Researcher: Which surface does this 72-residue minibinder cover on its target, a Bet v I/Major latex protein domain-containing protein from asterids?

Target: MANNLVGKLEAEFELKSDADEFFHSFGAKAHQLPDLVNEKVNRIEVHEGDWKTDGSIKLWTYVIDGKVEVFKDRLKIDEENKTITSEAIDGDCMKHYKNYIITLQVISRGVSSFAKYTIDYEKLNENMPSPTKYLDWLLHMGKDVDASLIKA

Starting binder: GIIEIEINGELTVYRYPEELGLSMVELLSIALRKVAEADAETNSSIEAMHFLYDDSGPEIVIRARVKLRPLN

Predicted starting complex, target first:
Amino acid sequence: MANNLVGKLEAEFELKSDADEFFHSFGAKAHQLPDLVNEKVNRIEVHEGDWKTDGSIKLWTYVIDGKVEVFKDRLKIDEENKTITSEAIDGDCMKHYKNYIITLQVISRGVSSFAKYTIDYEKLNENMPSPTKYLDWLLHMGKDVDASLIKA
Amino acid sequence: GIIEIEINGELTVYRYPEELGLSMVELLSIALRKVAEADAETNSSIEAMHFLYDDSGPEIVIRARVKLRPLN
């Protein structure tokens, strides 16, 4: 039957900064994120590979709702489509989800560019919340990065 | 700003006075909270949710299209 545990949340916002700089801030230059958005991202540590190679593993330590959480992801970067995929392999999100994949895509629409954040997930059970709080965090963090890049 | 939330084809519109000065991200957060409340209030789960914003007009409009899946 239909899998009631599987869902997708996604949202977009218009970028005011340079779209390529924004994209790279979450890809090859992600080491800069703790400096750009220091209230939200404490650190990102490369555990396997590097900052850009598909299959690399990173550990994020970040602040959400005043609490420190960790997120360990397997990286995939599609430069042609300006898409970065973070597949959860460990972390606090796994307390709620057995599958949890974050995608950022930078999309051009005429003279404007947009950041689209997507969370694809499968809940551990029906009592787990949809990850709206994590999407909210991503949107605020992305907007903070966008603002930081404008000041440059 | 305006938040338009379509849940399973049914549209609800929330209007916020310009004097509040709500940013696009603040309106998105409000919209996400309203979707989370609707999800919790019904015996359902979110199958899909897509948010778009539109600032081409005189005020910011957030549009959400949500598909809820009944649990029973």

Modeller: It covers a strand edge and the neighbouring helix. Binder strand 3 pairs with the target backbone at Lys8, Glu10 and Glu12, while binder helix 1 lies against target Asp136, Leu139, His140 and Lys143. All structures and outcomes here are predictions, and experiments might disagree.

Researcher: What does the binder mutation M49L do?

Modeller: It is predicted to weaken binding. Binder Met49, in strand 3, pairs with target Lys8 and Glu10 and rests against Leu9. The mutant has no reliable placement, so the cause is unclear.

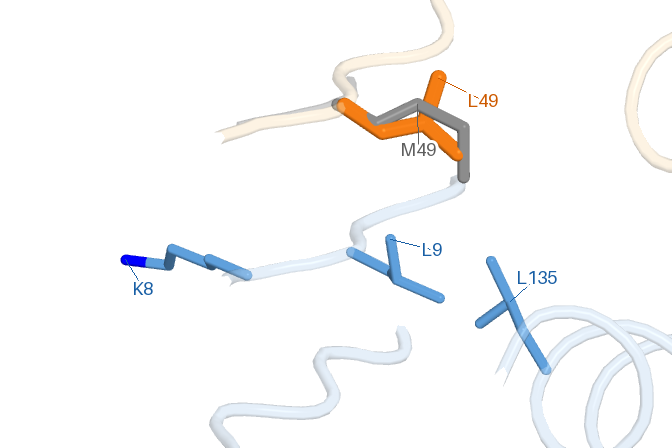
M49L beside target Lys8, Leu9 and Leu135, with the old side chain gray, the new one orange and target residues blue. Each close-up shows one of several predicted models, with close polar atoms joined by dashes; the discussion ignores those that don't recur across predictions.

Researcher: And D39E, in helix 1?

Modeller: It ranks far better and becomes the incumbent, the design carried forward. Binder Asp39 hydrogen-bonds to target Ser130; glutamate keeps that bond and adds a salt bridge to target Lys123. Its extra methylene probably brings the carboxylate within reach of both.

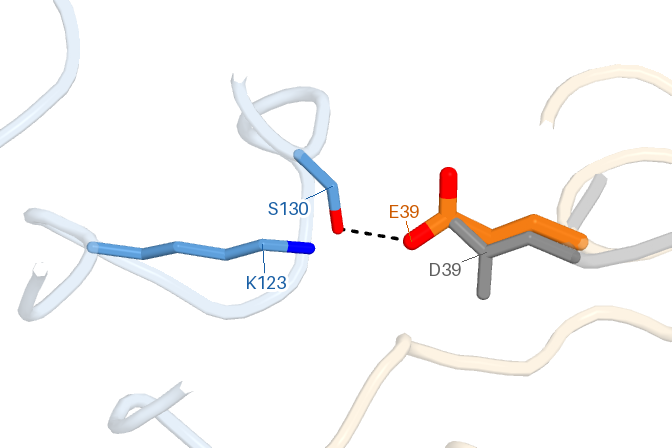
D39E with target Lys123 and Ser130.

Researcher: What about E39L at that same position?

Modeller: Predicted binding is greatly reduced, and the mutant cannot be placed with confidence. Leucine has no polar group to offer target Lys123 or Ser130, a likely reason.

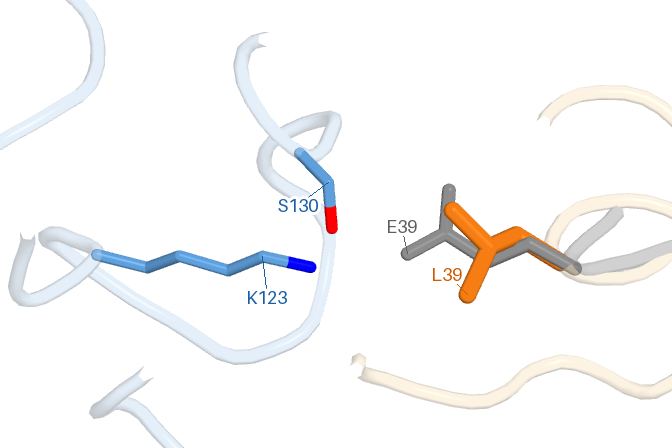
E39L overlaid on the earlier design's pose, with target Lys123 and Ser130.

Researcher: How does A36T fare, a turn away?

Modeller: It ranks about the same, so alanine stays. Either residue only grazes target Thr132. Binder Glu39 loses its salt bridge and binder His50 its hydrogen bond to target Glu10, which suggests that neither contact is indispensable.

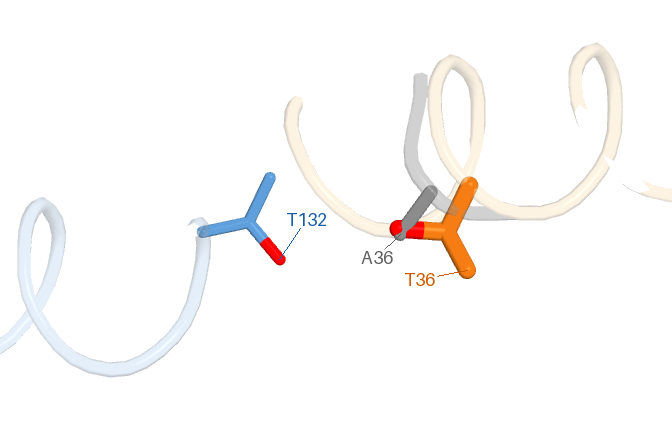
A36T next to target Thr132.

Researcher: What does M49L do with Glu39 present?

Modeller: Predicted binding is essentially unchanged, and Met49 stays. Leucine preserves the strand pairing and the contact with target Leu9. Binder Val25 gains packing against target Phe13 and Leu139, while binder Arg69 loses a hydrogen bond to target Asn4. Tolerance of leucine apparently depends on the rest of the binder.

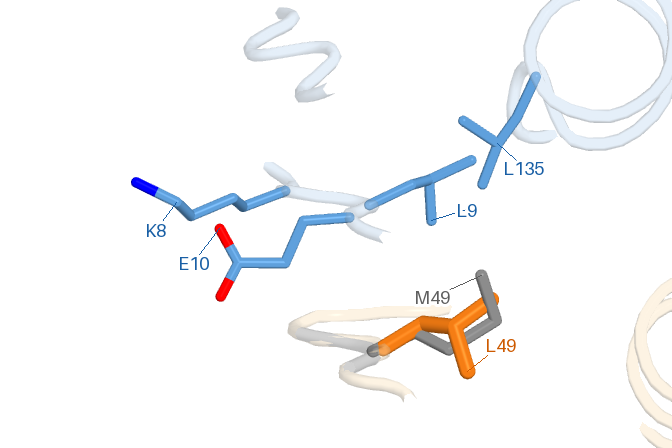
M49L among target Lys8, Leu9, Glu10 and Leu135.

Researcher: And E39V?

Modeller: This mutant is inferior by the score. Valine gives up glutamate's bonds to target Lys123 and Ser130 and finds no lasting partner. Binder Ser29 and Leu32 also lose hold of target Asp136. Gains elsewhere, including a salt bridge from binder Asp55 to target Lys143, seem insufficient to compensate.

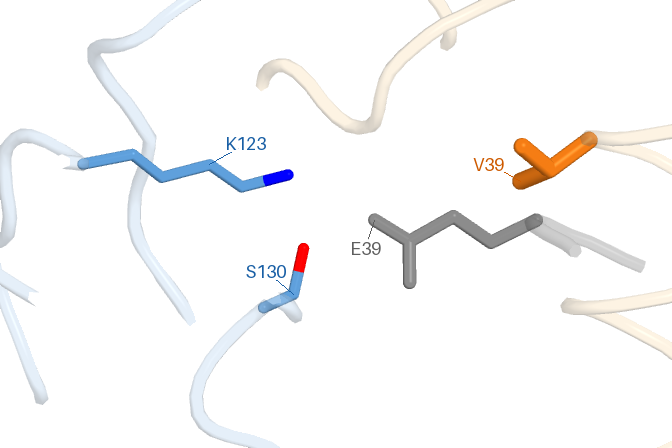
E39V with target Lys123 and Ser130.

Researcher: What about an aromatic ring, with M49F?

Modeller: It ranks worse. Phenylalanine keeps methionine's contacts and also reaches target Leu135, while binder Arg69 loses a hydrogen bond to target Asn4. That loss comes without penalty in M49L, so the ring's bulk or rigidity may be responsible.

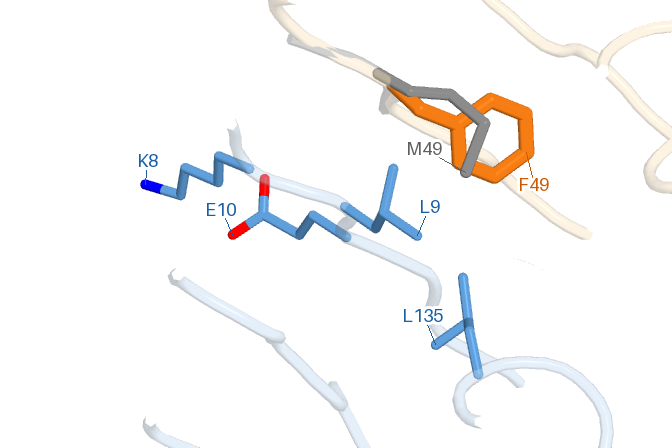
M49F amid target Lys8, Leu9, Glu10 and Leu135.

Researcher: And a charge there, M49E?

Modeller: It is expected to reduce affinity sharply. No dependable bound arrangement emerges, but a carboxylate plausibly sits poorly where methionine meets the nonpolar target Leu9.

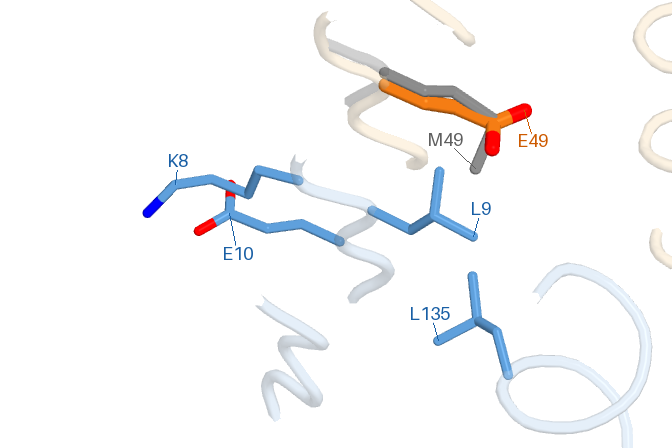
M49E with target Lys8, Leu9, Glu10 and Leu135.

Researcher: What happens with V25F, in helix 1?

Modeller: It is roughly level with the incumbent, which keeps valine. Binder Val25 touches target His140 and Lys143, whereas phenylalanine retains only His140. Binder Ser29 loses its hydrogen bond to target Asp136, and binder Glu39 its salt bridge, at no evident cost.

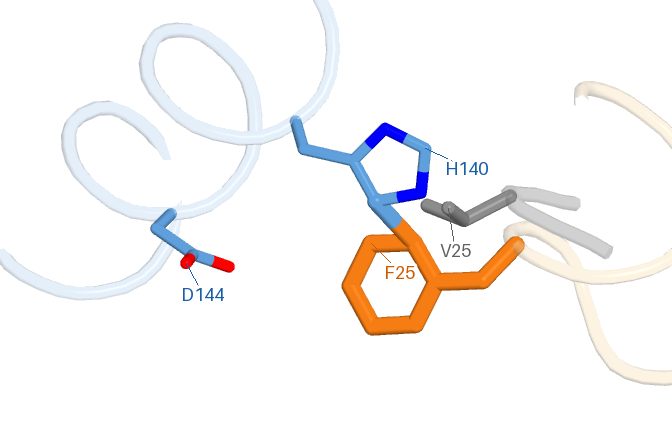
V25F near target His140 and Asp144, with the old binder overlaid on the new pose.

Researcher: How about M49H?

Modeller: It ranks far worse. Histidine still touches target Leu9 and hydrogen-bonds to the Lys8 backbone, but methionine's backbone pairing with Lys8 and Glu10 disappears, as does that of binder Glu47 with Lys8. The polar ring seems to unsettle the paired strands.

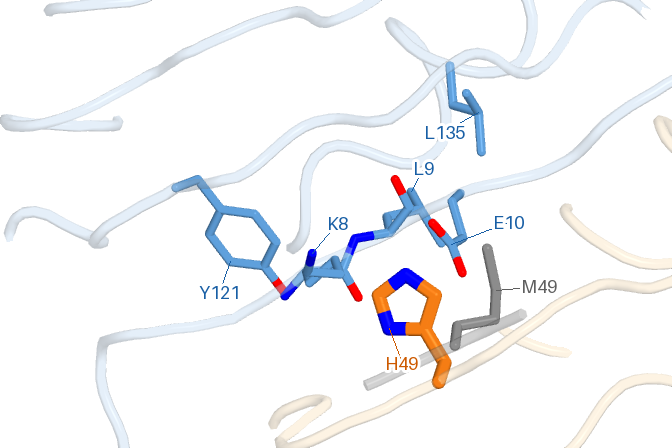
M49H among target Lys8, Leu9, Glu10, Tyr121 and Leu135.

Researcher: Further along strand 3, what does F51Y do?

Modeller: Predicted binding is reduced. Binder Phe51 pairs with target Glu10 and lies against Ala11; tyrosine does both and adds a backbone hydrogen bond to Glu12. These contacts don't explain the drop, though the hydroxyl may be unwelcome in a nonpolar spot.

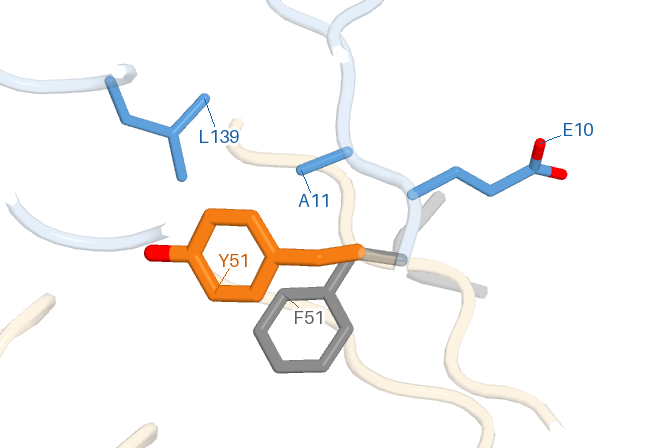
F51Y beside target Glu10, Ala11 and Leu139.

Researcher: And F51L?

Modeller: It is expected to enhance affinity greatly, and joins D39E in the incumbent. Leucine keeps the contacts with target Glu10 and Ala11 and adds backbone pairing with Glu12, while binder Glu39 gains a bond to the target Ser130 backbone. Tyrosine also pairs with Glu12, so the fit of a smaller aliphatic side chain is the likelier explanation.

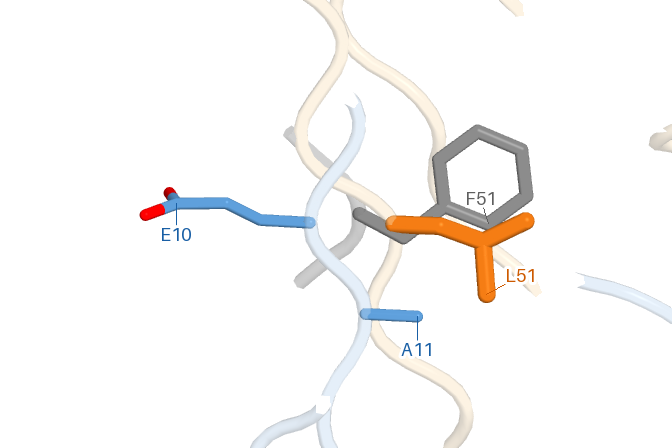
F51L beside target Glu10 and Ala11.

Researcher: What about E47P, in the same strand?

Modeller: It is far inferior by the score. The backbone bond to target Lys8 persists, but binder Ser45 loses its hydrogen bond to target Lys123, and binder Arg69 its bonds to the backbone of target Asn3 and Asn4. Proline's constrained ring may distort this end of the interface.

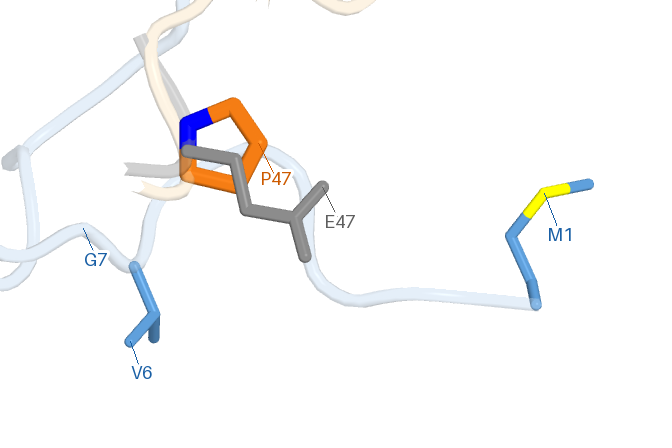
E47P near target Met1, Val6 and Gly7.

Researcher: How does Y53I compare?

Modeller: It is predicted to strengthen binding and is carried forward. Binder Tyr53 rests on target Phe13 and hydrogen-bonds to Lys143. Isoleucine keeps the Phe13 contact, drops that bond and pairs with the target backbone at Glu12. Beta-branched residues favor strands, which may help extend the pairing.

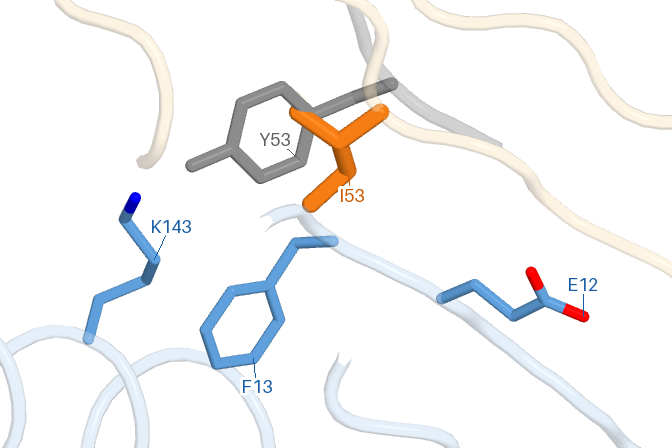
Y53I with target Glu12, Phe13 and Lys143.

Researcher: And E47A?

Modeller: Predicted binding is about unchanged, so Glu47 stays. Alanine makes the same backbone bond to target Lys8. Together with the proline result, this suggests that backbone geometry matters more here than charge.

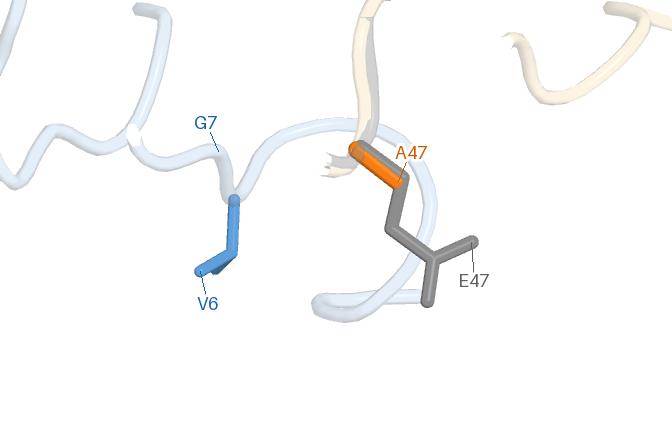
E47A near target Val6 and Gly7.

Researcher: Back in helix 1, what does L32A do?

Modeller: The mutant ranks far worse. Binder Leu32 nestles against target Leu135 and Asp136, while alanine makes no persistent contact, probably leaving a gap. Binder Glu39 also loses its bond to the target Ser130 backbone, although binder Leu28 gains contact with target His140.

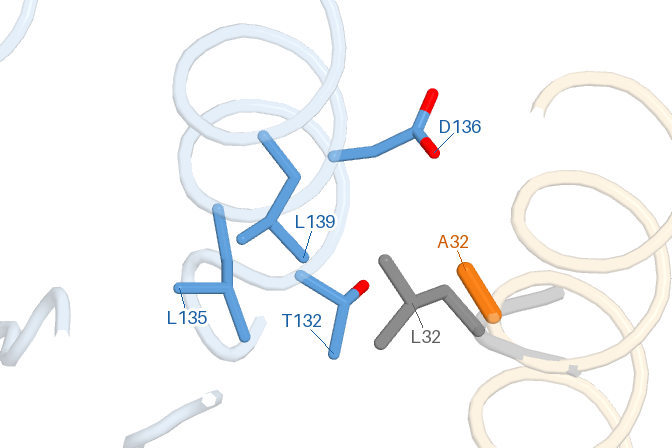
L32A facing target Thr132, Leu135, Asp136 and Leu139.

Researcher: What about M49D?

Modeller: It is predicted to weaken binding greatly. Aspartate retains the pairing with target Lys8 and Glu10 and the contact with Leu9, so the contacts offer no explanation. As with glutamate, burying a charge may be costly.

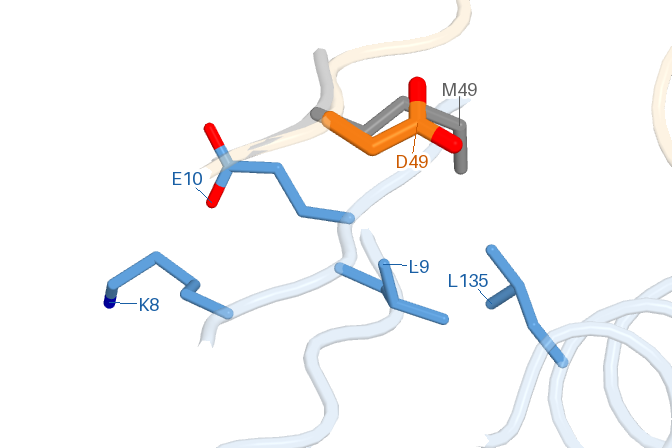
M49D amid target Lys8, Leu9, Glu10 and Leu135.

Researcher: And E39L on the present incumbent?

Modeller: Again it ranks far worse. Glutamate's bonds to target Lys123 and Ser130 vanish, and leucine forms nothing stable in their place. Binder Ser45, Ile46 and Arg69 also lose hydrogen bonds, suggesting that Glu39 steadies the surrounding interface.

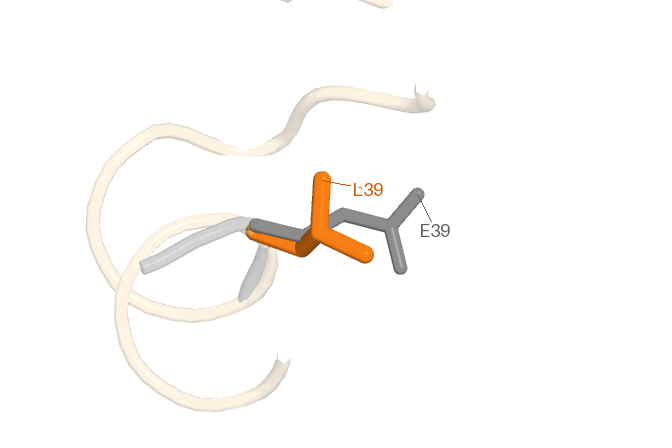
E39L, with the old binder overlaid on the new pose.

Researcher: Which design is best overall?

Modeller: D39E/F51L/Y53I, which ranks far better than the start and has a confidently predicted interface.

Its sequence: GIIEIEINGELTVYRYPEELGLSMVELLSIALRKVAEAEAETNSSIEAMHLLIDDSGPEIVIRARVKLRPLN

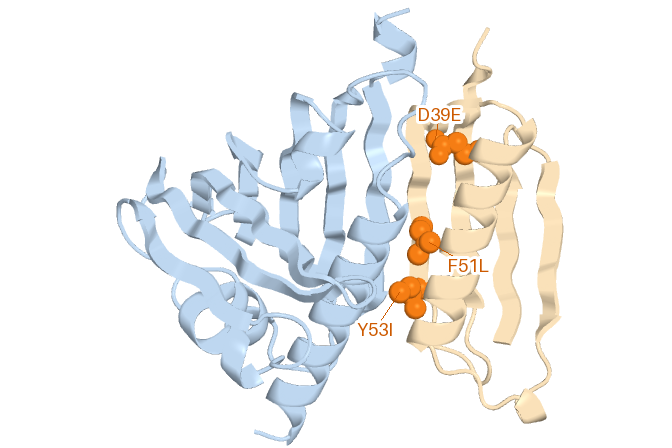
The whole complex, with the target pale blue, the binder pale orange and the D39E/F51L/Y53I side chains as orange spheres.

Researcher: What does this target want from a binder?

Modeller: The predictions favor a strand paired with target Lys8, Glu10 and Glu12, carrying nonpolar side chains: binder Met49 against target Leu9, Leu51 against Ala11, and Ile53 against Phe13. Each outranks the aromatic alternatives tried at its position. On the binder helix, they favor leucine's bulk at position 32, against target Leu135 and Asp136, and glutamate at 39, long and polar enough to engage target Lys123 and Ser130.

Binder positions 25, 36 and 47 tolerate some change, and leucine at 49 is acceptable only in some backgrounds. The predictions argue against acids or histidine at 49, proline at 47, alanine at 32, and a shorter or nonpolar side chain at 39.